# Changing a minibinder against an archease domain-containing protein

The target is an archease domain-containing protein from an Acidimicrobiia bacterium.

Target sequence: MDAYRQIAPTVFVAFGVTLPELFEHAASAGFSLVADPATITPTYSWPVVAPGDTMDELLVNWIGELALVAHEEGIVPSFFVVDRLEEGGVQGSLSGLPRDQEDTGGRLHGLTDPKPSIVVVPDGFWAEVHFDHRQ

Starting binder sequence: MFTAELELDDGDTLEVEFPASAMRDFEDYLIVRIEDPDGVYYIVFPFDRKEDEDGNLKAGEGIARVHRKKDGKTRRIRTGTFEMEADD

Predicted complex (target, then binder):
Amino acid sequence: MDAYRQIAPTVFVAFGVTLPELFEHAASAGFSLVADPATITPTYSWPVVAPGDTMDELLVNWIGELALVAHEEGIVPSFFVVDRLEEGGVQGSLSGLPRDQEDTGGRLHGLTDPKPSIVVVPDGFWAEVHFDHRQ
Amino acid sequence: MFTAELELDDGDTLEVEFPASAMRDFEDYLIVRIEDPDGVYYIVFPFDRKEDEDGNLKAGEGIARVHRKKDGKTRRIRTGTFEMEADD
């Protein structure tokens, strides 16, 4: 199963064998809209934490917080790690390179409607994720 | 129970009480869910905690980012200094 598959300009299906992997792959999908990850060496890392009452809400807030931290810290990320994922919170990091002022890949703001609904299958977890990507 | 005070960058001061069950403690971060109709979270980083000899959280401080849900989406709305103490 691929980590993610694009099914529309800003819509992906993300997959993980575990919930942490699903969160990592959903992040990779969204930020692929901003820059080709193969061109971004994950040199600088920044910790990220997000809250949530359900796993679906945690996924929304994870992507939202990643987008906010990347913007505030001036990083174009290409690599994402979830270290802890539990009821009430998710902790991990994003890694990438400083944003060039001539960067034209736009900005990821998070997920948009419809909200994701994580599907449990024998082989793992998948979610259809709709990104709020603005040029 | 804990009592926390936030001194926000815009000059406002917030004071809240919450039970230990409202907290999620991640290494250098603290997340607090505040009872509020709109759903309010404090994300505190860095979080510098003080514990008693048994490892129980007694006080702490850091920089909070206040997130509030709006229309089912969490938005970051305010930032400030955060201080908390356990109630007796």

All structures and binding effects described here, however plausible, are computed predictions rather than measurements.

## R24K+I31F+R33M

The starting design serves as the first reference. Its Arg24 hydrogen-bonds to the backbone of target Glu87 and touches Gly88, its Ile31 rests on target Val49 and Pro51, and its Arg33 forms a salt bridge with target Asp53.

With R24K+I31F+R33M, predicted binding is looser, and the candidate is set aside. It cannot be placed reliably on the target. Losing the salt bridge or crowding the surface with phenylalanine could be responsible, but the effects cannot be separated.

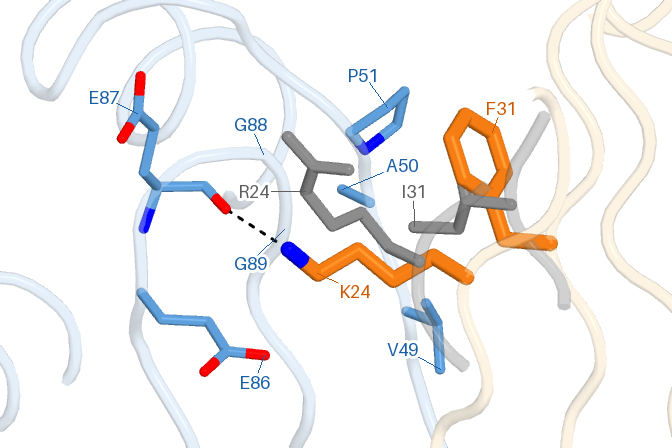
Binder changes I31F and R24K, with old side chains in gray, new ones in orange, and target residues including Val49, Pro51 and Glu87 in blue. The close-ups each come from a single predicted structure, whose polar contacts are dashed; the text follows the consensus of the predictions, so the two can differ.

## H67F

Binder His67, on strand 6, lies against target Glu65 and hydrogen-bonds to it. H67F substitutes a larger, nonpolar ring.

The modelled interface after H67F is far more stable, and this candidate becomes the reference. Phe67 touches target Pro51 as well as Glu65, and the binder shifts. Its Tyr42 reaches target Pro51 and Gly52, and its Arg24 pairs with target Glu87, while its Tyr41 and Phe45 leave target Pro51 and Pro47, respectively. Covering proline with an aromatic ring probably helps, although the repositioning may also contribute.

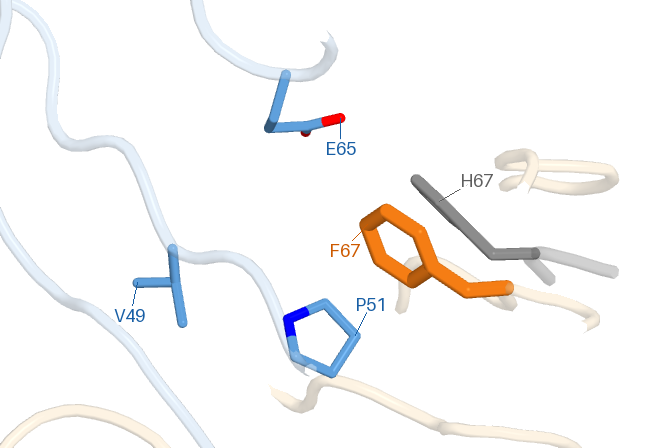
Binder change H67F beside target Val49, Pro51 and Glu65.

## K69R

Further along strand 6, binder Lys69 forms salt bridges with target Asp53 and Glu57. K69R keeps the positive charge.

In the K69R variant, binding is predicted to be far weaker than in the reference, so lysine stays. Arginine retains the salt bridges, and binder Thr74 gains a hydrogen bond to target Glu57. These contacts do not explain the loss.

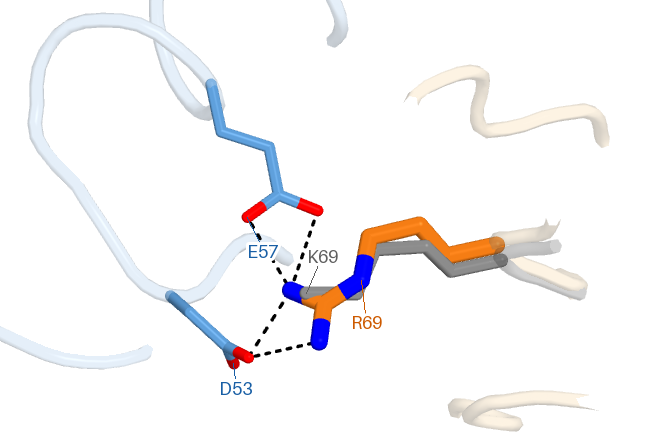
Binder change K69R with target Asp53 and Glu57.

## T74I

Binder Thr74, on strand 7, sits against Asn61 in a target helix. T74I replaces this small polar residue with a larger hydrophobic one.

Carrying T74I, the modelled complex appears less stable than the reference, and the change is dropped. Ile74 touches target Pro51 along with Asn61, but binder Tyr42 loses target Gly52. Threonine may simply be a better neighbor for the polar amide of asparagine.

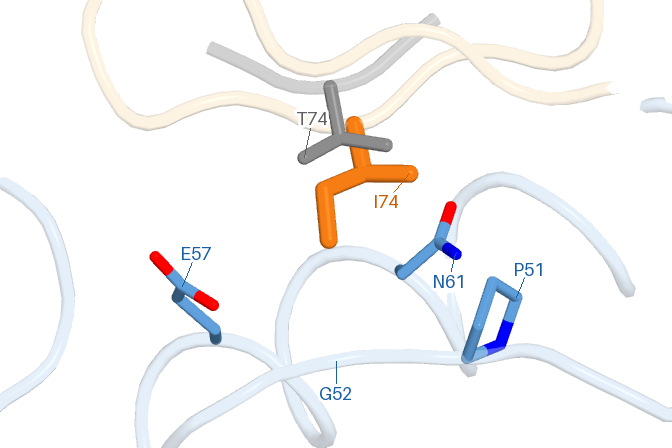
Binder change T74I among target Pro51, Gly52, Glu57 and Asn61.

## K69P

K69P puts proline in place of the binder lysine that pairs with target Asp53 and Glu57.

The prediction flags K69P as far looser than the reference, which stands. No dependable binding arrangement emerges. Proline removes the charge and also the backbone amide hydrogen used in strand pairing, so it may disturb the sheet as well as the interface.

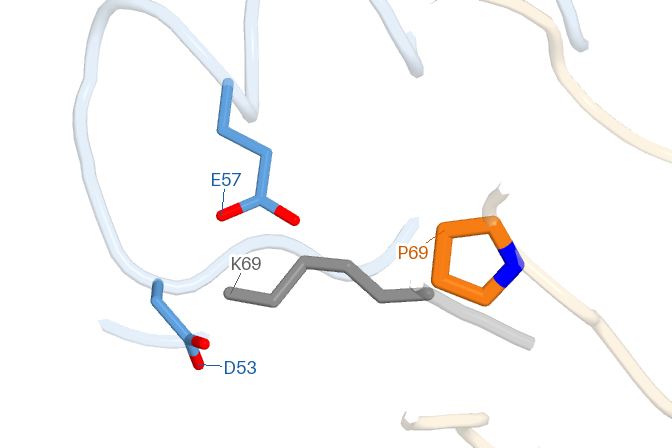
Binder change K69P with target Asp53 and Glu57.

## F26R

Phe26, in a binder loop, lies across target Arg84, Glu86, Gly89 and Gln91. F26R exchanges its ring for a flexible, positively charged side chain.

The interface after F26R is predicted to be less stable, and phenylalanine is retained. Arg26 finds no lasting partner, although binder Asp28 gains a hydrogen bond to target Gln91. Despite its charged residues, this patch seems to prefer nonpolar cover.

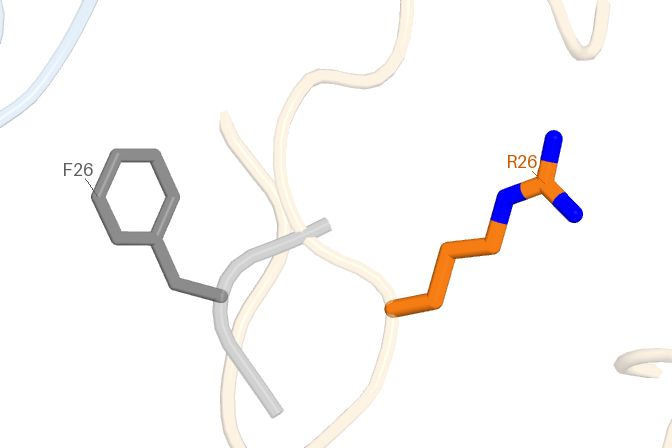
Binder change F26R, with the old binder overlaid on the new pose and no target residue near enough to draw.

## Y29F+R33Y+Y42K

Binder Tyr29 touches target Val49 and Gln91, and binder Arg33 pairs with target Asp53. Binder Tyr42 lies along target Pro51, Gly52 and Asp53, hydrogen-bonding to the aspartate.

In the Y29F+R33Y+Y42K variant, computed binding is far weaker than in the reference, and none of the changes is kept. The binder's placement is uncertain. Disrupted pairing around target Asp53 is a possible cause, but no single change can be blamed.

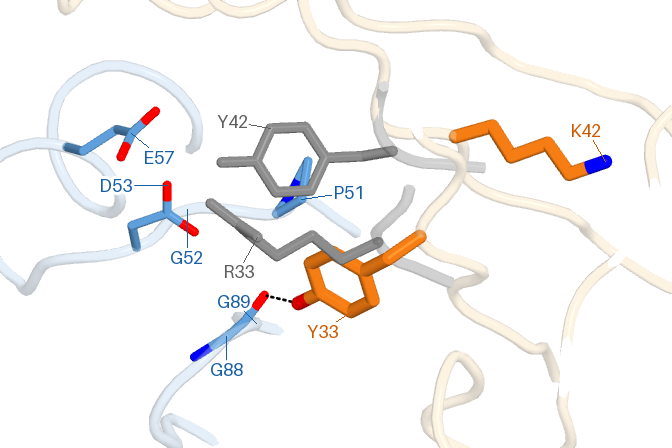
Binder changes Y42K and R33Y with target residues including Pro51, Gly52 and Asp53.

## R24E+F26I+F67Y

Binder Arg24 pairs with target Glu87, binder Phe26 covers the patch around target Gly89, and binder Phe67 meets target Pro51 and Glu65. The changes reverse a charge, replace a ring with a branched chain, and add a hydroxyl, respectively.

Carrying R24E+F26I+F67Y, the predicted complex appears far less stable, so the reference is unchanged. Glu24 sits near the similarly charged target Glu86. Ile26 still touches much of its patch, and Tyr67 keeps target Pro51 while hydrogen-bonding to Glu65. Charge repulsion is a plausible contributor, though the other changes may matter too.

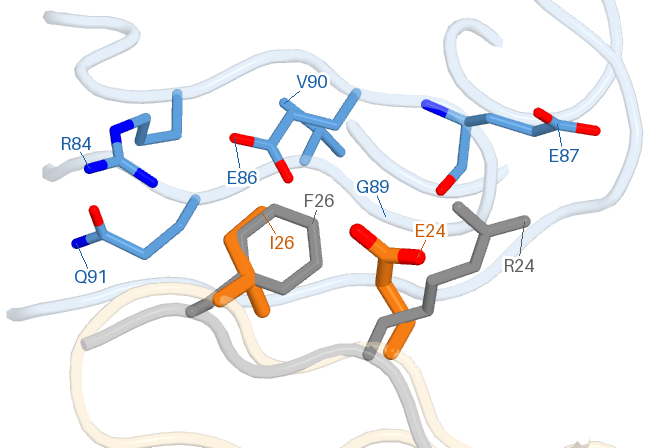
Binder changes F26I and R24E with target residues including Arg84, Glu86, Glu87 and Gln91.

## E27S

Binder Glu27, a loop residue, only grazes target Arg84. E27S shortens it and removes its charge.

Predicted binding with E27S is about indistinguishable from that of the reference, which keeps glutamate. Ser27 makes only glancing contact with target Arg84 and Gln91, suggesting that this side chain contributes little in the present arrangement.

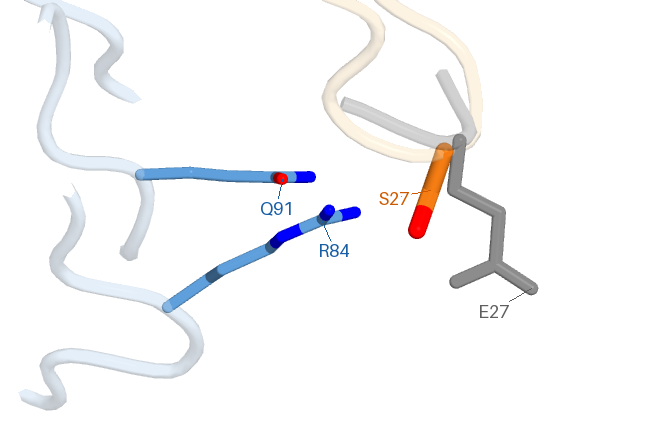
Binder change E27S near target Arg84 and Gln91.

## F67M

Binder Phe67 rests against target Pro51 and Glu65. F67M keeps the position hydrophobic but makes it flexible.

The computed interface after F67M is far less stable, and the ring stays. Met67 touches only target Pro51, and binder Arg65 loses its salt bridge with target Glu65, although polar contacts form elsewhere. Since histidine and methionine both fare much worse than phenylalanine, the site probably favors a side chain that is both flat and nonpolar.

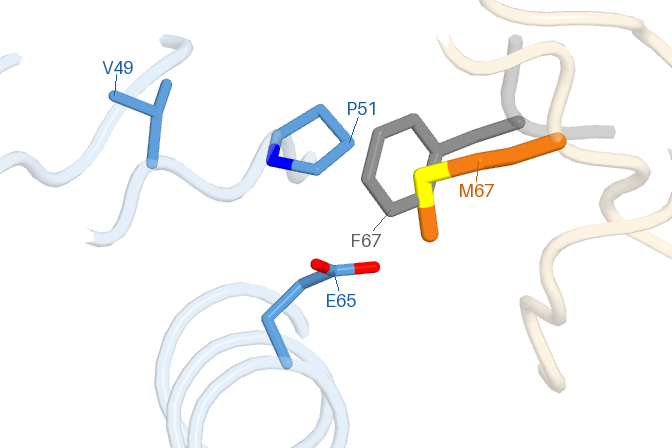
Binder change F67M beside target Val49, Pro51 and Glu65.

## Y42R

Binder Tyr42, on strand 5, covers target Pro51 through Asp53 and hydrogen-bonds to the latter. Y42R introduces a positive charge there.

In the Y42R variant, binding is expected to be far weaker than in the reference, and the candidate is discarded. With no trustworthy structure of the complex, the cause is unclear. Target Asp53 already pairs with binder Arg33 and Lys69, so another cation may be unwelcome.

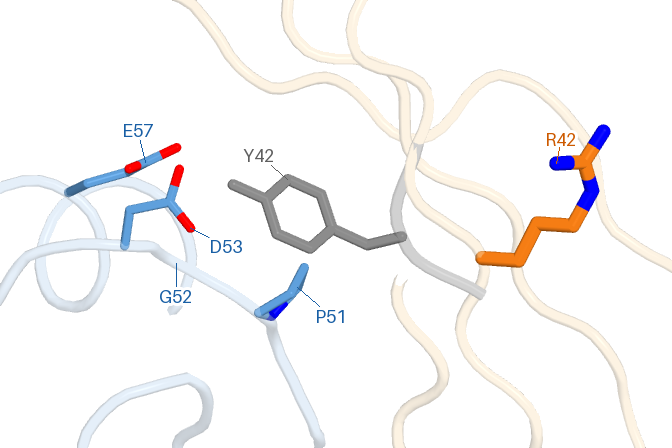
Binder change Y42R with target Pro51, Gly52, Asp53 and Glu57.

## R76K

Binder Arg76, on strand 7, forms salt bridges with Glu65 and Glu72 of the target helix and leans on its Leu68. R76K offers the same charge on a shorter side chain.

Carrying R76K, the modelled complex appears less stable than the reference, so arginine remains. Lys76 keeps the contact with target Leu68 but loses the salt bridges. Arginine's reach and broad guanidinium group probably allow it to span the glutamates.

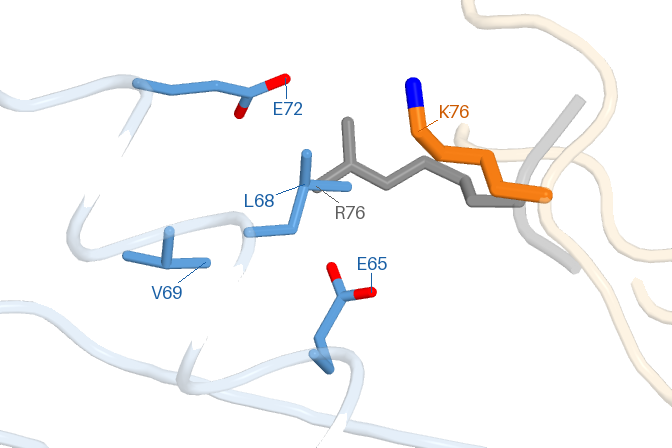
Binder change R76K with target Glu65, Leu68, Val69 and Glu72.

## Y42M

Y42M replaces the binder tyrosine lying along target Pro51, Gly52 and Asp53 with an uncharged, flexible residue.

Y42M is predicted to bind about as tightly as the reference and is not adopted. Met42 has no persistent target contact, and the binder shifts. Its Asp28 now pairs with target Arg84 and its Ile31 meets target Gly88, while its Phe26 and Tyr29 lose some earlier contacts. The gains may offset the losses, so tyrosine seems dispensable here even though arginine is poorly tolerated.

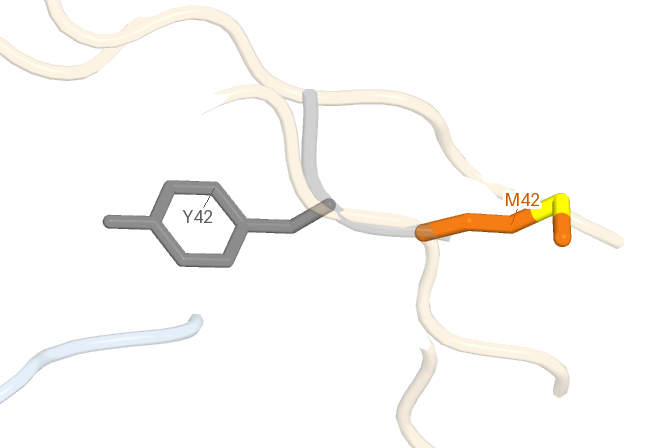
Binder change Y42M, with the old binder overlaid on the new pose and no target residue near enough to draw.

## M84I

Binder Met84, on strand 7, makes no sustained contact with the target. M84I substitutes a beta-branched side chain.

The interface after M84I is predicted to be more stable, and this candidate, which also carries H67F, becomes the reference. Ile84 has no sustained target contact either, so contacts offer no explanation. Isoleucine favors beta strands and might steady the binder's fold.

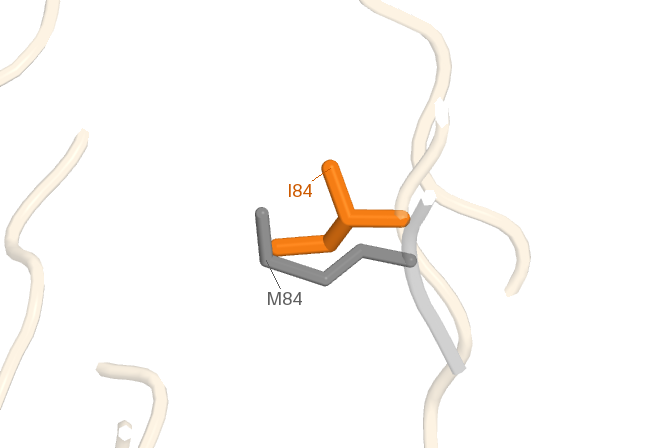
Binder change M84I, with no target residue near enough to draw.

## Y29E

Binder Tyr29, on strand 4, lies against target Val49 and Gln91. Y29E trades its ring for a carboxylate.

In the Y29E variant, predicted binding is far weaker than in the reference, and tyrosine is kept. Glu29 still touches target Val49 and hydrogen-bonds to Gln91, while binder Tyr42 loses its packing against target Asp53. The new hydrogen bond probably cannot repay the cost of removing a broad ring and placing a charge beside valine.

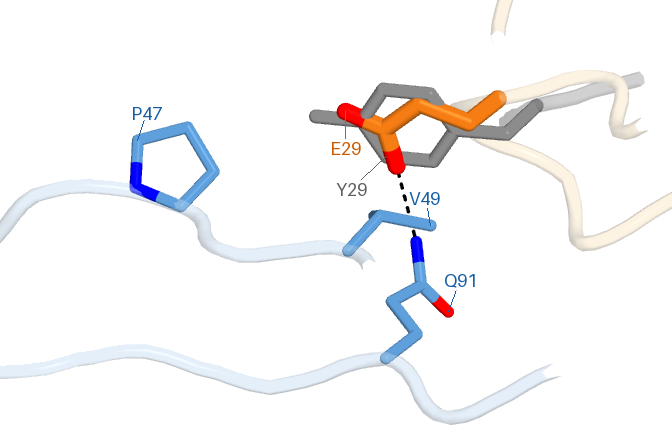
Binder change Y29E with target Pro47, Val49 and Gln91.

## R24N+F26L+G39A

In the current reference, binder Arg24 pairs with target Glu87, and binder Phe26 touches target Arg84, Glu86, Gly88 and Gly89. Binder Gly39, on strand 5, has no regular target partner.

Carrying R24N+F26L+G39A, the computed complex appears more stable, and this candidate becomes the reference. Asn24 only brushes target Glu87, and Ala39 remains without a partner. Leu26 fits against target Arg84, Glu86, Gly89, Val90 and Gln91. Binder Glu27 gains a salt bridge with target Arg84, the backbone of binder Asp28 hydrogen-bonds to target Gln91, and binder Arg65 reaches target Val49. Better seating of the loop may explain the gain, but credit belongs to the changes as a set.

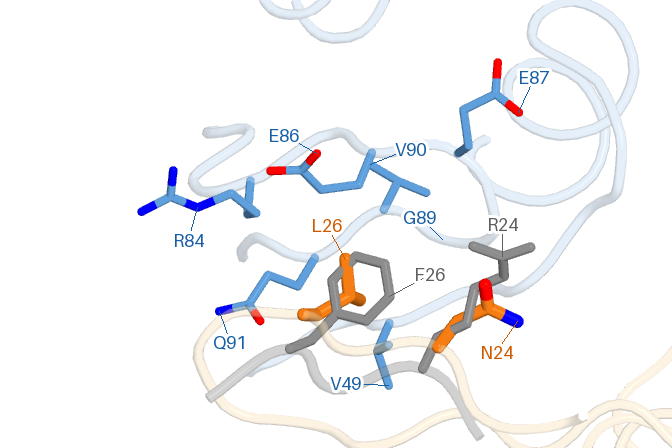
Binder changes F26L and R24N with target residues including Arg84, Glu87, Val90 and Gln91.

## R76N

Binder Arg76 still bridges target Glu65 and Glu72 and touches Leu68. R76N substitutes a short, neutral amide.

The prediction marks R76N as looser than the reference, and the change is dropped. Asn76 hydrogen-bonds to target Glu65 and touches Leu68, but the salt bridges disappear. As with lysine, failure to span the glutamates is the likely cost.

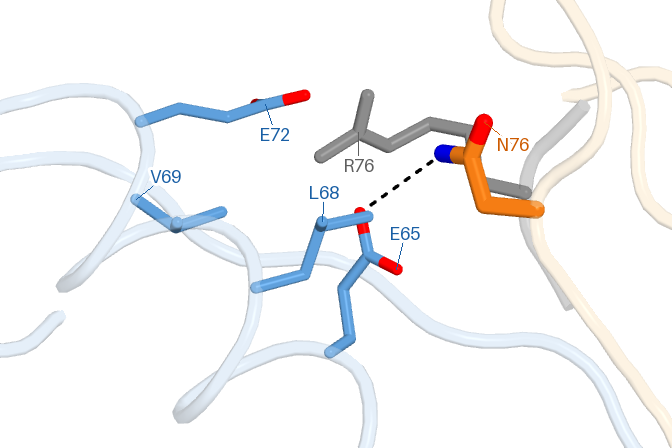
Binder change R76N with target Glu65, Leu68, Val69 and Glu72.

## What the predictions favor

The best design overall carries R24N+F26L+G39A+H67F+M84I and is predicted to bind far better than the starting design, with a confidently modelled interface.

Final binder sequence: MFTAELELDDGDTLEVEFPASAMNDLEDYLIVRIEDPDAVYYIVFPFDRKEDEDGNLKAGEGIARVFRKKDGKTRRIRTGTFEIEADD

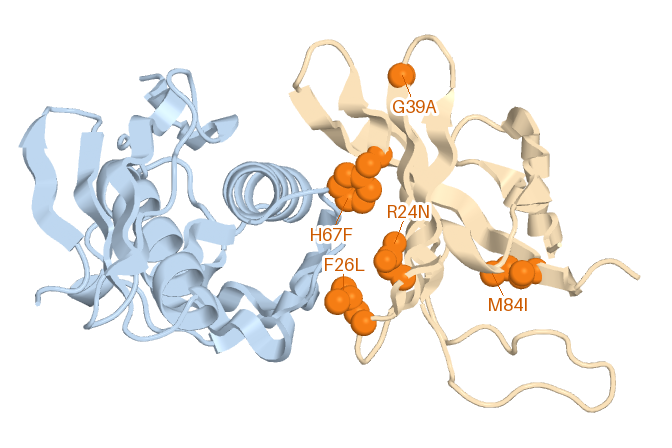
The whole final complex, with the target in pale blue, the binder in pale orange, and side chains that differ from the start as orange spheres.

The predictions favor nonpolar cover over target Val49 and Pro51. The clearest preference is for phenylalanine at binder position 67, supported by the binder's Tyr29, Ile31 and Val44. In the binder loop, they favor a hydrophobic residue at position 26, either phenylalanine or, with its accompanying changes, leucine. Neighboring Glu27 and Asp28 supply polar contacts to target Arg84 and Gln91.

The target's acidic residues call for particular basic partners: binder Lys69 for target Asp53 and Glu57, and binder Arg76 for target Glu65 and Glu72. Binder Arg33 also pairs with target Asp53, though it is never changed alone. Elsewhere on the binder, threonine is preferred to isoleucine at 74, and isoleucine to methionine at 84.

The predictions argue against arginine at binder positions 26 and 42, glutamate at 29, methionine at 67, proline at 69 and asparagine at 76. They also disfavor exchanging lysine and arginine at 69 or 76, where matching the target's charge is not enough and side-chain shape appears to matter too.